Substitutions in an antibody Fv against a DUF1491 protein

The target was a DUF1491 domain-containing protein from Rhodospirillales.

Target sequence: MTEPKLKAKLFVHAAIRRCSAQAIPVVVAKRGDEDAGTILVRVYRGGGLYDIWSQARDAKGTLGWLKASGAEPVPEDRAESYVTRARDVDWDLWVLDVDSLDGTVPFIDHVIPANL

Starting Fv, with heavy chain (HC) and light chain (LC) each numbered sequentially: VH: QVQLVQSGAEVKKPGASVKVSCKGSGYTFTDYLIHWVRQAPGQRLEWIGEIFVPKGWTYYNQKFKGRVTLTVDISASTAYMELSSLRSEDTAVYYCARLTISDDDHPYLDVWGQGTLVTVSS VL: DVVMTQSPLSLPVTPGEPASISCRSSQSINDEDPFSSLNWYLQKPGQSPQLLIYGISNRFSGVPDRFSGSGSGTDFTLKISRVEAEDVGVYYCMQMNLTTATFGQGTKVEIK

Computed backbone of the complex, before any changes:
Amino acid sequence: MTEPKLKAKLFVHAAIRRCSAQAIPVVVAKRGDEDAGTILVRVYRGGGLYDIWSQARDAKGTLGWLKASGAEPVPEDRAESYVTRARDVDWDLWVLDVDSLDGTVPFIDHVIPANL
Amino acid sequence: QVQLVQSGAEVKKPGASVKVSCKGSGYTFTDYLIHWVRQAPGQRLEWIGEIFVPKGWTYYNQKFKGRVTLTVDISASTAYMELSSLRSEDTAVYYCARLTISDDDHPYLDVWGQGTLVTVSS
Amino acid sequence: DVVMTQSPLSLPVTPGEPASISCRSSQSINDEDPFSSLNWYLQKPGQSPQLLIYGISNRFSGVPDRFSGSGSGTDFTLKISRVEAEDVGVYYCMQMNLTTATFGQGTKVEIK
Repeated sequence: MTEPKLKAKLFVHAAIRRCSAQAIPVVVAKRGDEDAGTILVRVYRGGGLYDIWSQARDAKGTLGWLKASGAEPVPEDRAESYVTRARDVDWDLWVLDVDSLDGTVPFIDHVIPANL
Repeated sequence: QVQLVQSGAEVKKPGASVKVSCKGSGYTFTDYLIHWVRQAPGQRLEWIGEIFVPKGWTYYNQKFKGRVTLTVDISASTAYMELSSLRSEDTAVYYCARLTISDDDHPYLDVWGQGTLVTVSS
Repeated sequence: DVVMTQSPLSLPVTPGEPASISCRSSQSINDEDPFSSLNWYLQKPGQSPQLLIYGISNRFSGVPDRFSGSGSGTDFTLKISRVEAEDVGVYYCMQMNLTTATFGQGTKVEIK
């Protein structure tokens, strides 16, 4: 048994509220499993460029966020390919679309370094 | 069973602050949101705001922004609402309530505290 | 903001007879939208509000089947098929979405 996970639907609700409080647009692009679903975040950075964030656990097993797109934002076709593949593999996945030109996502708080 | 138990009634003067507590029991406190709602005498229920317990993230009704502060003490399983710069129209019963979201994504407040009367008078 | 308007505001009823309470919202409420709900609460004298109906038509656990909710768009109705003495109190409709939560004025149901 892995560590108990906060119900995904309650987290998504709270995450959207937090973005709204900072006037950051967000929508649910795909609904996932309400309890155990993992969350993927697609961030529009302007100029047709995107960040992709996925949930991961760090070395201590703490749930956090990995920038799956890498150090630089990626073009729309690469972002869409990533999201499409993730949805095909994991039907329980939530997808959140965030419009944030400076890349700020207020609910992404524990970032896992990409150099692992 | 699942309960929210609030602190007792308060009498305050205009310009003061009040802090109401809401202790949760019978469930995993850190898995939920707590909402705050008030009801002035003879008036409708009025939503104040919410706090996401595990992260401390707040969202306020614009009417109260700048005067209300929602906090939690996770170790005590207790949420708090502080309302400052009190006026006579803030006289009301203040409720905490737990948010639940249905299988069809409908949010609702399923468990309510007993209410805390706050009276603001000179 | 979403404004919720109830009618009637006062509803004297005879036990055993039906009752109907109307709720109108200033904006459309779509039950297909995630994190959106039209709910009904009862506040009995001296008590905290209690949930009756969520998501327009879903009875909350333990709520008698004489209570039913219906509606779409901006118009919603709570019906009590046969009012009982224990049903007295103030009934509130409530909308809840990702930006706001708003209650109606309340409908006071009394036995006449």

All structures and binding outcomes here came from a structure prediction model, and none was measured.

Step 1 made LC T99V in CDR-L3, and the predicted chance of binding stayed about level. The threonine had only grazed target Arg17 and Ser20. Valine made a backbone hydrogen bond to Arg17 with no evident benefit, so the start remained the running best.

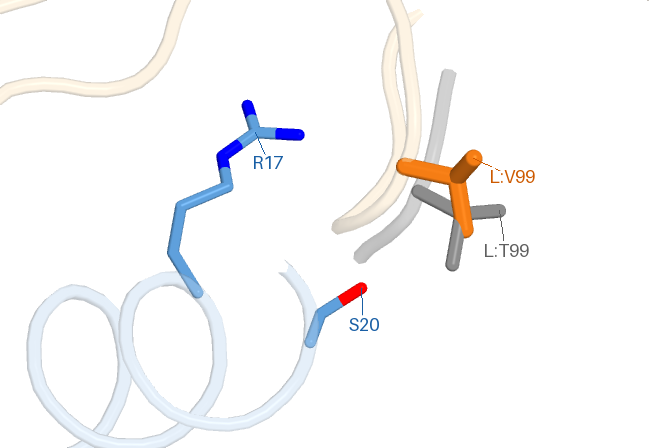
LC T99V beside target Arg17 and Ser20, with the old side chain gray, the new one orange and target residues blue. Here and below, any dashes link polar atoms that lie close in one sampled model; a bond that most other predictions lack is treated as absent in the text.

Step 2, HC D105W in CDR-H3, also made little difference to the model and was not kept. Aspartate had formed salt bridges with target Lys9 and Arg31. Tryptophan gave these up and lay against target Arg31 and Trp94, while HC Ile101 gained a backbone hydrogen bond to Lys9. The gains and losses may have cancelled.

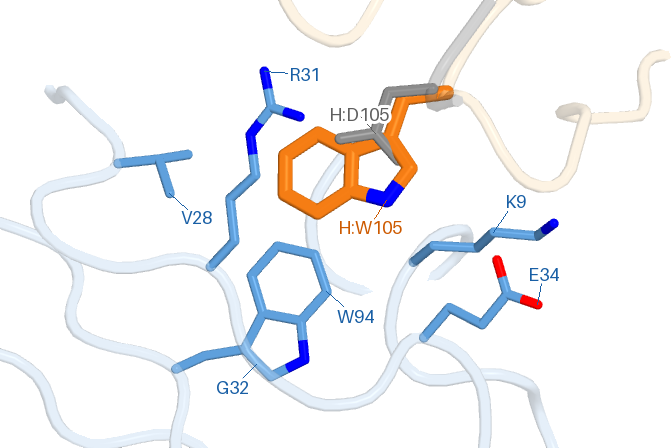
HC D105W with target Lys9, Arg31, Glu34 and Trp94.

Step 3 tried HC D105L, which the model rated far more likely to bind, making it the running best. Like tryptophan, leucine rested on target Arg31 and Trp94 and came with the HC Ile101 hydrogen bond, so those contacts alone cannot explain the gain. This time HC Asp103 also formed a salt bridge with target Lys9 and packed against target Glu34, while HC Ser102 lost its backbone bond to Lys9. Perhaps the smaller hydrophobic side chain filled the patch while letting the loop settle.

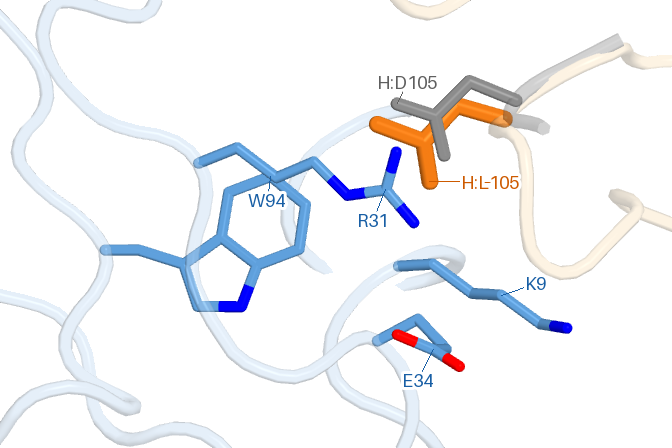
HC D105L with target Lys9, Arg31, Glu34 and Trp94.

Step 4 paired HC L99N in CDR-H3 with LC L98F in CDR-L3; binding was predicted to be less likely, and both were dropped. Asparagine lost the leucine's faint contact with target Leu10. The LC phenylalanine kept target Ile16 but traded His13 for packing on Arg17 and Ser20, and HC Phe52 came away from target Phe11. Either substitution could have been responsible.

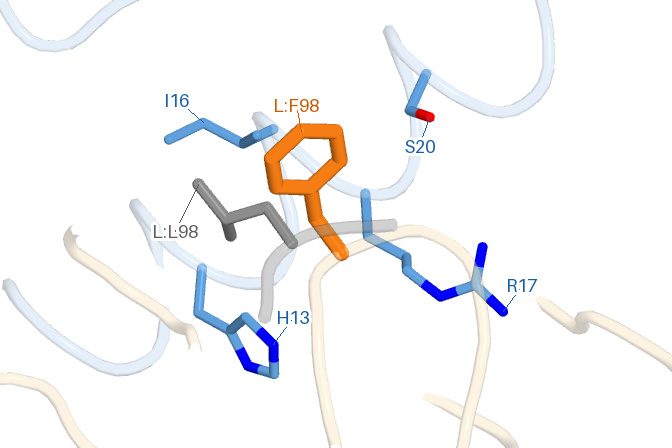
LC L98F with target His13, Ile16, Arg17 and Ser20.

Step 5, HC W57F in CDR-H2, lowered the modelled likelihood of binding and was discarded. Tryptophan had spanned target Phe11, Ala14, Arg18 and Phe107, whereas phenylalanine reached only the latter two. A single ring was probably too small for this largely nonpolar surface.

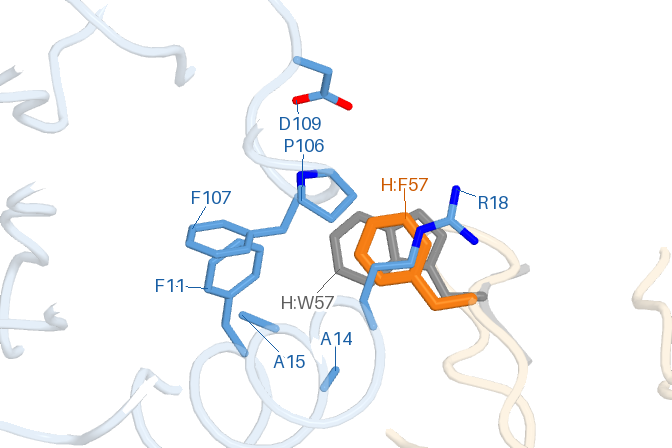
HC W57F with target Phe11, Ala14, Arg18 and Phe107.

Step 6 combined HC F52L in CDR-H2 with HC L99F and became the running best, being more likely to bind by the model. HC Leu52 held on to target Leu6 and Ala14 but gave up Phe11. HC Phe99 sat against target Leu10 and His13, which leucine had only brushed. Fuller coverage of the helix is a plausible cause, though this step did not separate the two substitutions.

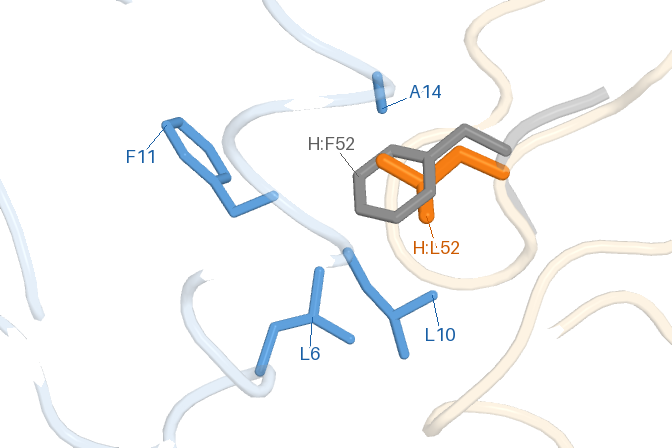
HC F52L with target Leu6, Leu10, Phe11 and Ala14.

Step 7 introduced HC S102Y in CDR-H3, and the model found binding far less likely, so serine stayed. Neither residue did more than skim target Lys9. Next door, however, HC Asp103 lost its salt bridge to Lys9 and its backbone hydrogen bond to target Arg31, and HC Asp104 came close to the like charge of target Glu34. The bulky ring seems to have rearranged the loop.

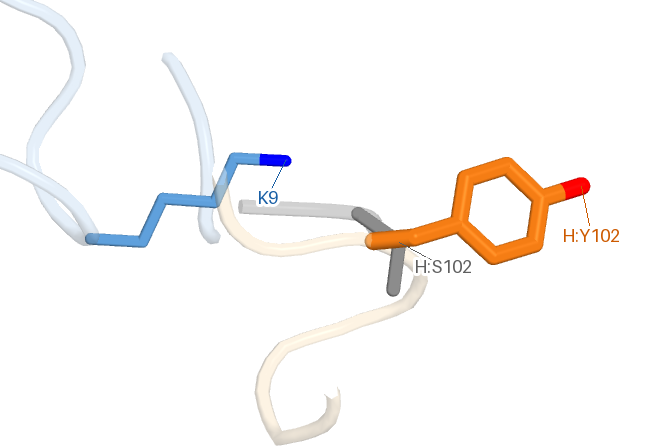
HC S102Y with target Lys9.

Step 8, HC F99S, was less likely to bind in the prediction and was set aside. Serine made no lasting contact where phenylalanine had covered target Leu10 and His13, and LC Leu98 lost its hold on target His13 and Arg17. This single substitution supported the idea that the ring was useful in its own right.

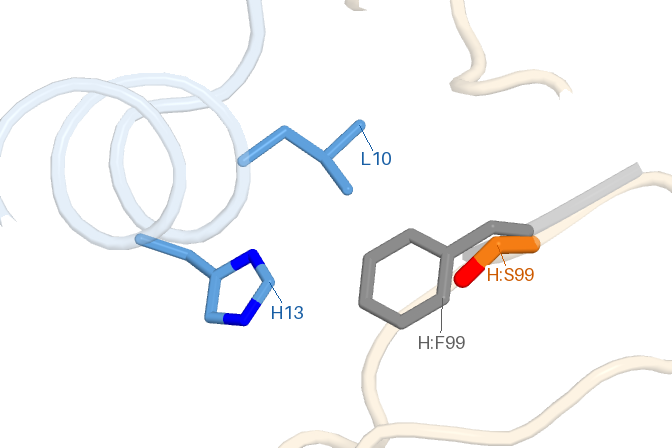
HC F99S with target Leu10 and His13.

Step 9 made HC F99L and HC L105G together, and the predicted likelihood of binding fell far below that of the running best. HC Leu99 reached target His13 but not Leu10. Glycine, lacking a side chain, lost target Trp94 and scarcely met Arg31, while HC Asp103 lost its backbone bond to Arg31. Thinner packing and a looser loop may both have contributed, and neither substitution was retained.

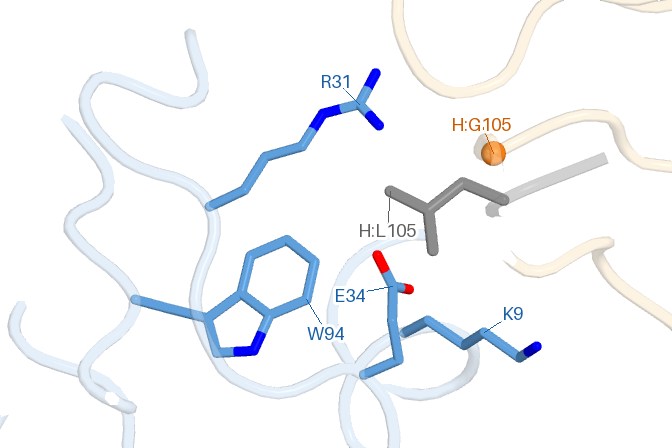
HC L105G with target Lys9, Arg31, Glu34 and Trp94.

Step 10 joined HC T100I with HC L105D, both in CDR-H3, and was rejected as far less likely to bind by the model. Isoleucine lost the threonine's marginal contact with target Leu10. Aspartate regained its salt bridges to target Lys9 and Arg31, but left Trp94 and sat near the negative Glu34. HC Ile101 and Asp103 also lost their bonds to Lys9. The result agreed with step 3, although the isoleucine may have shared the blame.

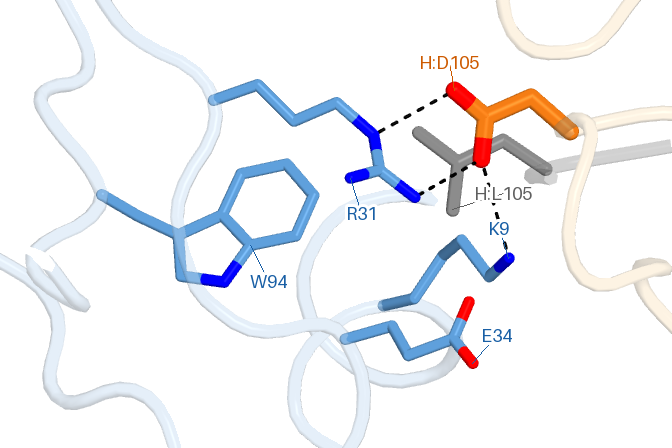
HC L105D with target Lys9, Arg31, Glu34 and Trp94.

Step 11, HC Y59W in CDR-H2, left the computed chance of binding essentially unchanged, and tyrosine stayed. It had lain along target Arg17, Ser20 and Ala21, whereas tryptophan covered Ala14, Arg17 and Arg18 and hydrogen bonded to the Arg17 backbone. HC Trp47, Glu50 and Leu52 each lost packing there, suggesting that the larger ring gained contacts at its neighbours' expense.

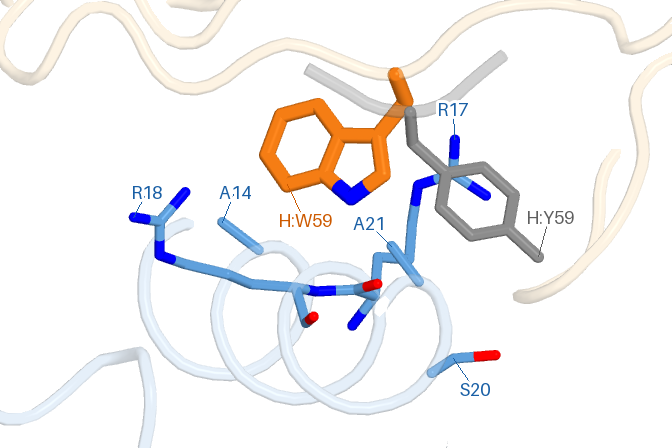
HC Y59W with target Ala14, Arg17, Arg18, Ser20 and Ala21.

Step 12 tested HC W57I, which made binding far less likely according to the model and was not carried forward. Isoleucine kept only target Arg18, losing Phe11, Ala14 and Phe107. Taken with step 5, the penalty appeared to grow as the side chain covered less of this patch.

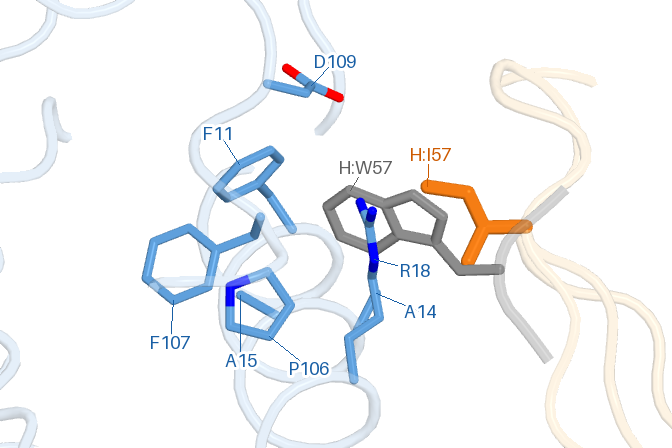
HC W57I with target Phe11, Ala14, Arg18 and Phe107.

Step 13 brought in HC S102P; the model judged it less likely to bind, and the running best stood. Proline, like serine, hardly met target Lys9, but HC Phe99 slipped off target Leu10 and HC Asp103 stopped packing against target Glu34. As with tyrosine, the cost probably came through the shape of the loop.

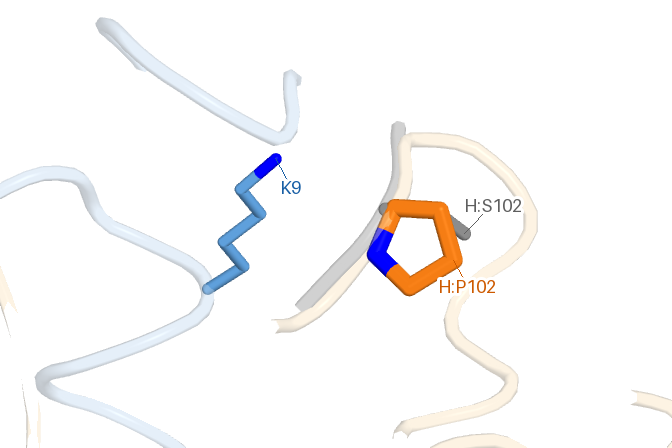
HC S102P with target Lys9.

Step 14, LC A101D in CDR-L3, raised the predicted likelihood of binding and became the running best. Alanine had made no stable contact, whereas aspartate formed a salt bridge with target Arg17, already paired with HC Glu50. A backbone hydrogen bond to Arg17 passed from LC Thr99 to LC Asn97, and HC Trp57 picked up target Ala15. A second carboxylate plausibly suited the arginine, whose charged group can serve several partners.

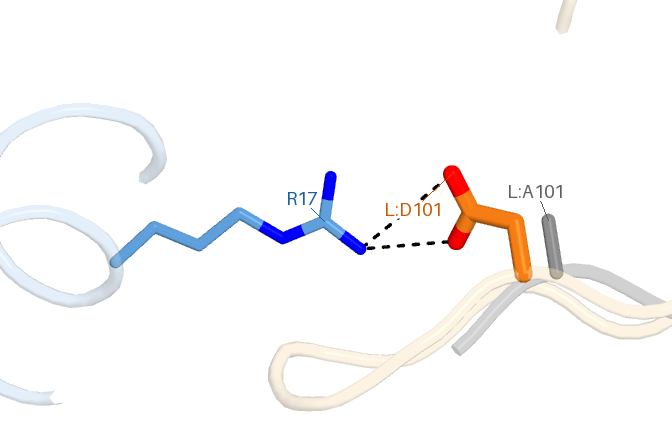
LC A101D with target Arg17.

The best design overall carried HC F52L, HC L99F, HC D105L and LC A101D, and by the model it was far more likely to bind than the start, with a confidently predicted interface.

Final sequence: VH: QVQLVQSGAEVKKPGASVKVSCKGSGYTFTDYLIHWVRQAPGQRLEWIGEILVPKGWTYYNQKFKGRVTLTVDISASTAYMELSSLRSEDTAVYYCARFTISDDLHPYLDVWGQGTLVTVSS VL: DVVMTQSPLSLPVTPGEPASISCRSSQSINDEDPFSSLNWYLQKPGQSPQLLIYGISNRFSGVPDRFSGSGSGTDFTLKISRVEAEDVGVYYCMQMNLTTDTFGQGTKVEIK

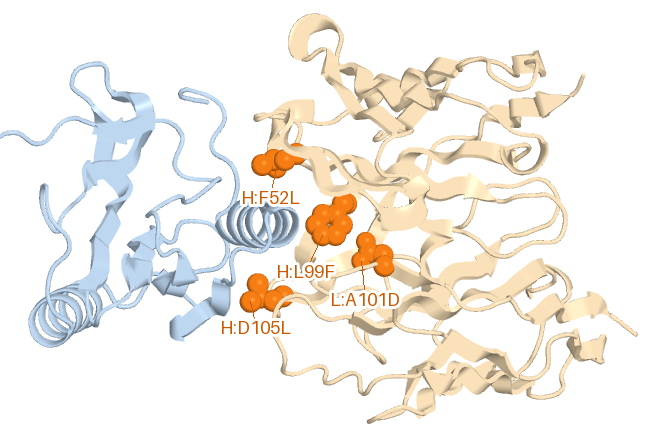
The final complex, with the target pale blue, the binder pale orange and side chains that differ from the start as orange spheres.

Overall, the predictions favored broad aromatics against the target helix: tryptophan at HC 57 over target Phe11, Ala14, Arg18 and nearby Phe107, and phenylalanine at HC 99 over Leu10 and His13. At HC 105 they preferred a medium hydrophobic side chain against target Arg31 and Trp94, with leucine ahead of aspartate and tryptophan. Acidic residues fitted at HC 50 and LC 101 around target Arg17, and at HC 103 beside target Lys9. HC Ile101 and LC Phe35 also packed around target Lys9 and His13, though they, like HC Glu50 and Asp103, were never varied. The predictions argued against shrinking HC 57 or HC 99, and against tyrosine or proline at HC 102, where a small serine seemed to keep the neighbouring contacts in place.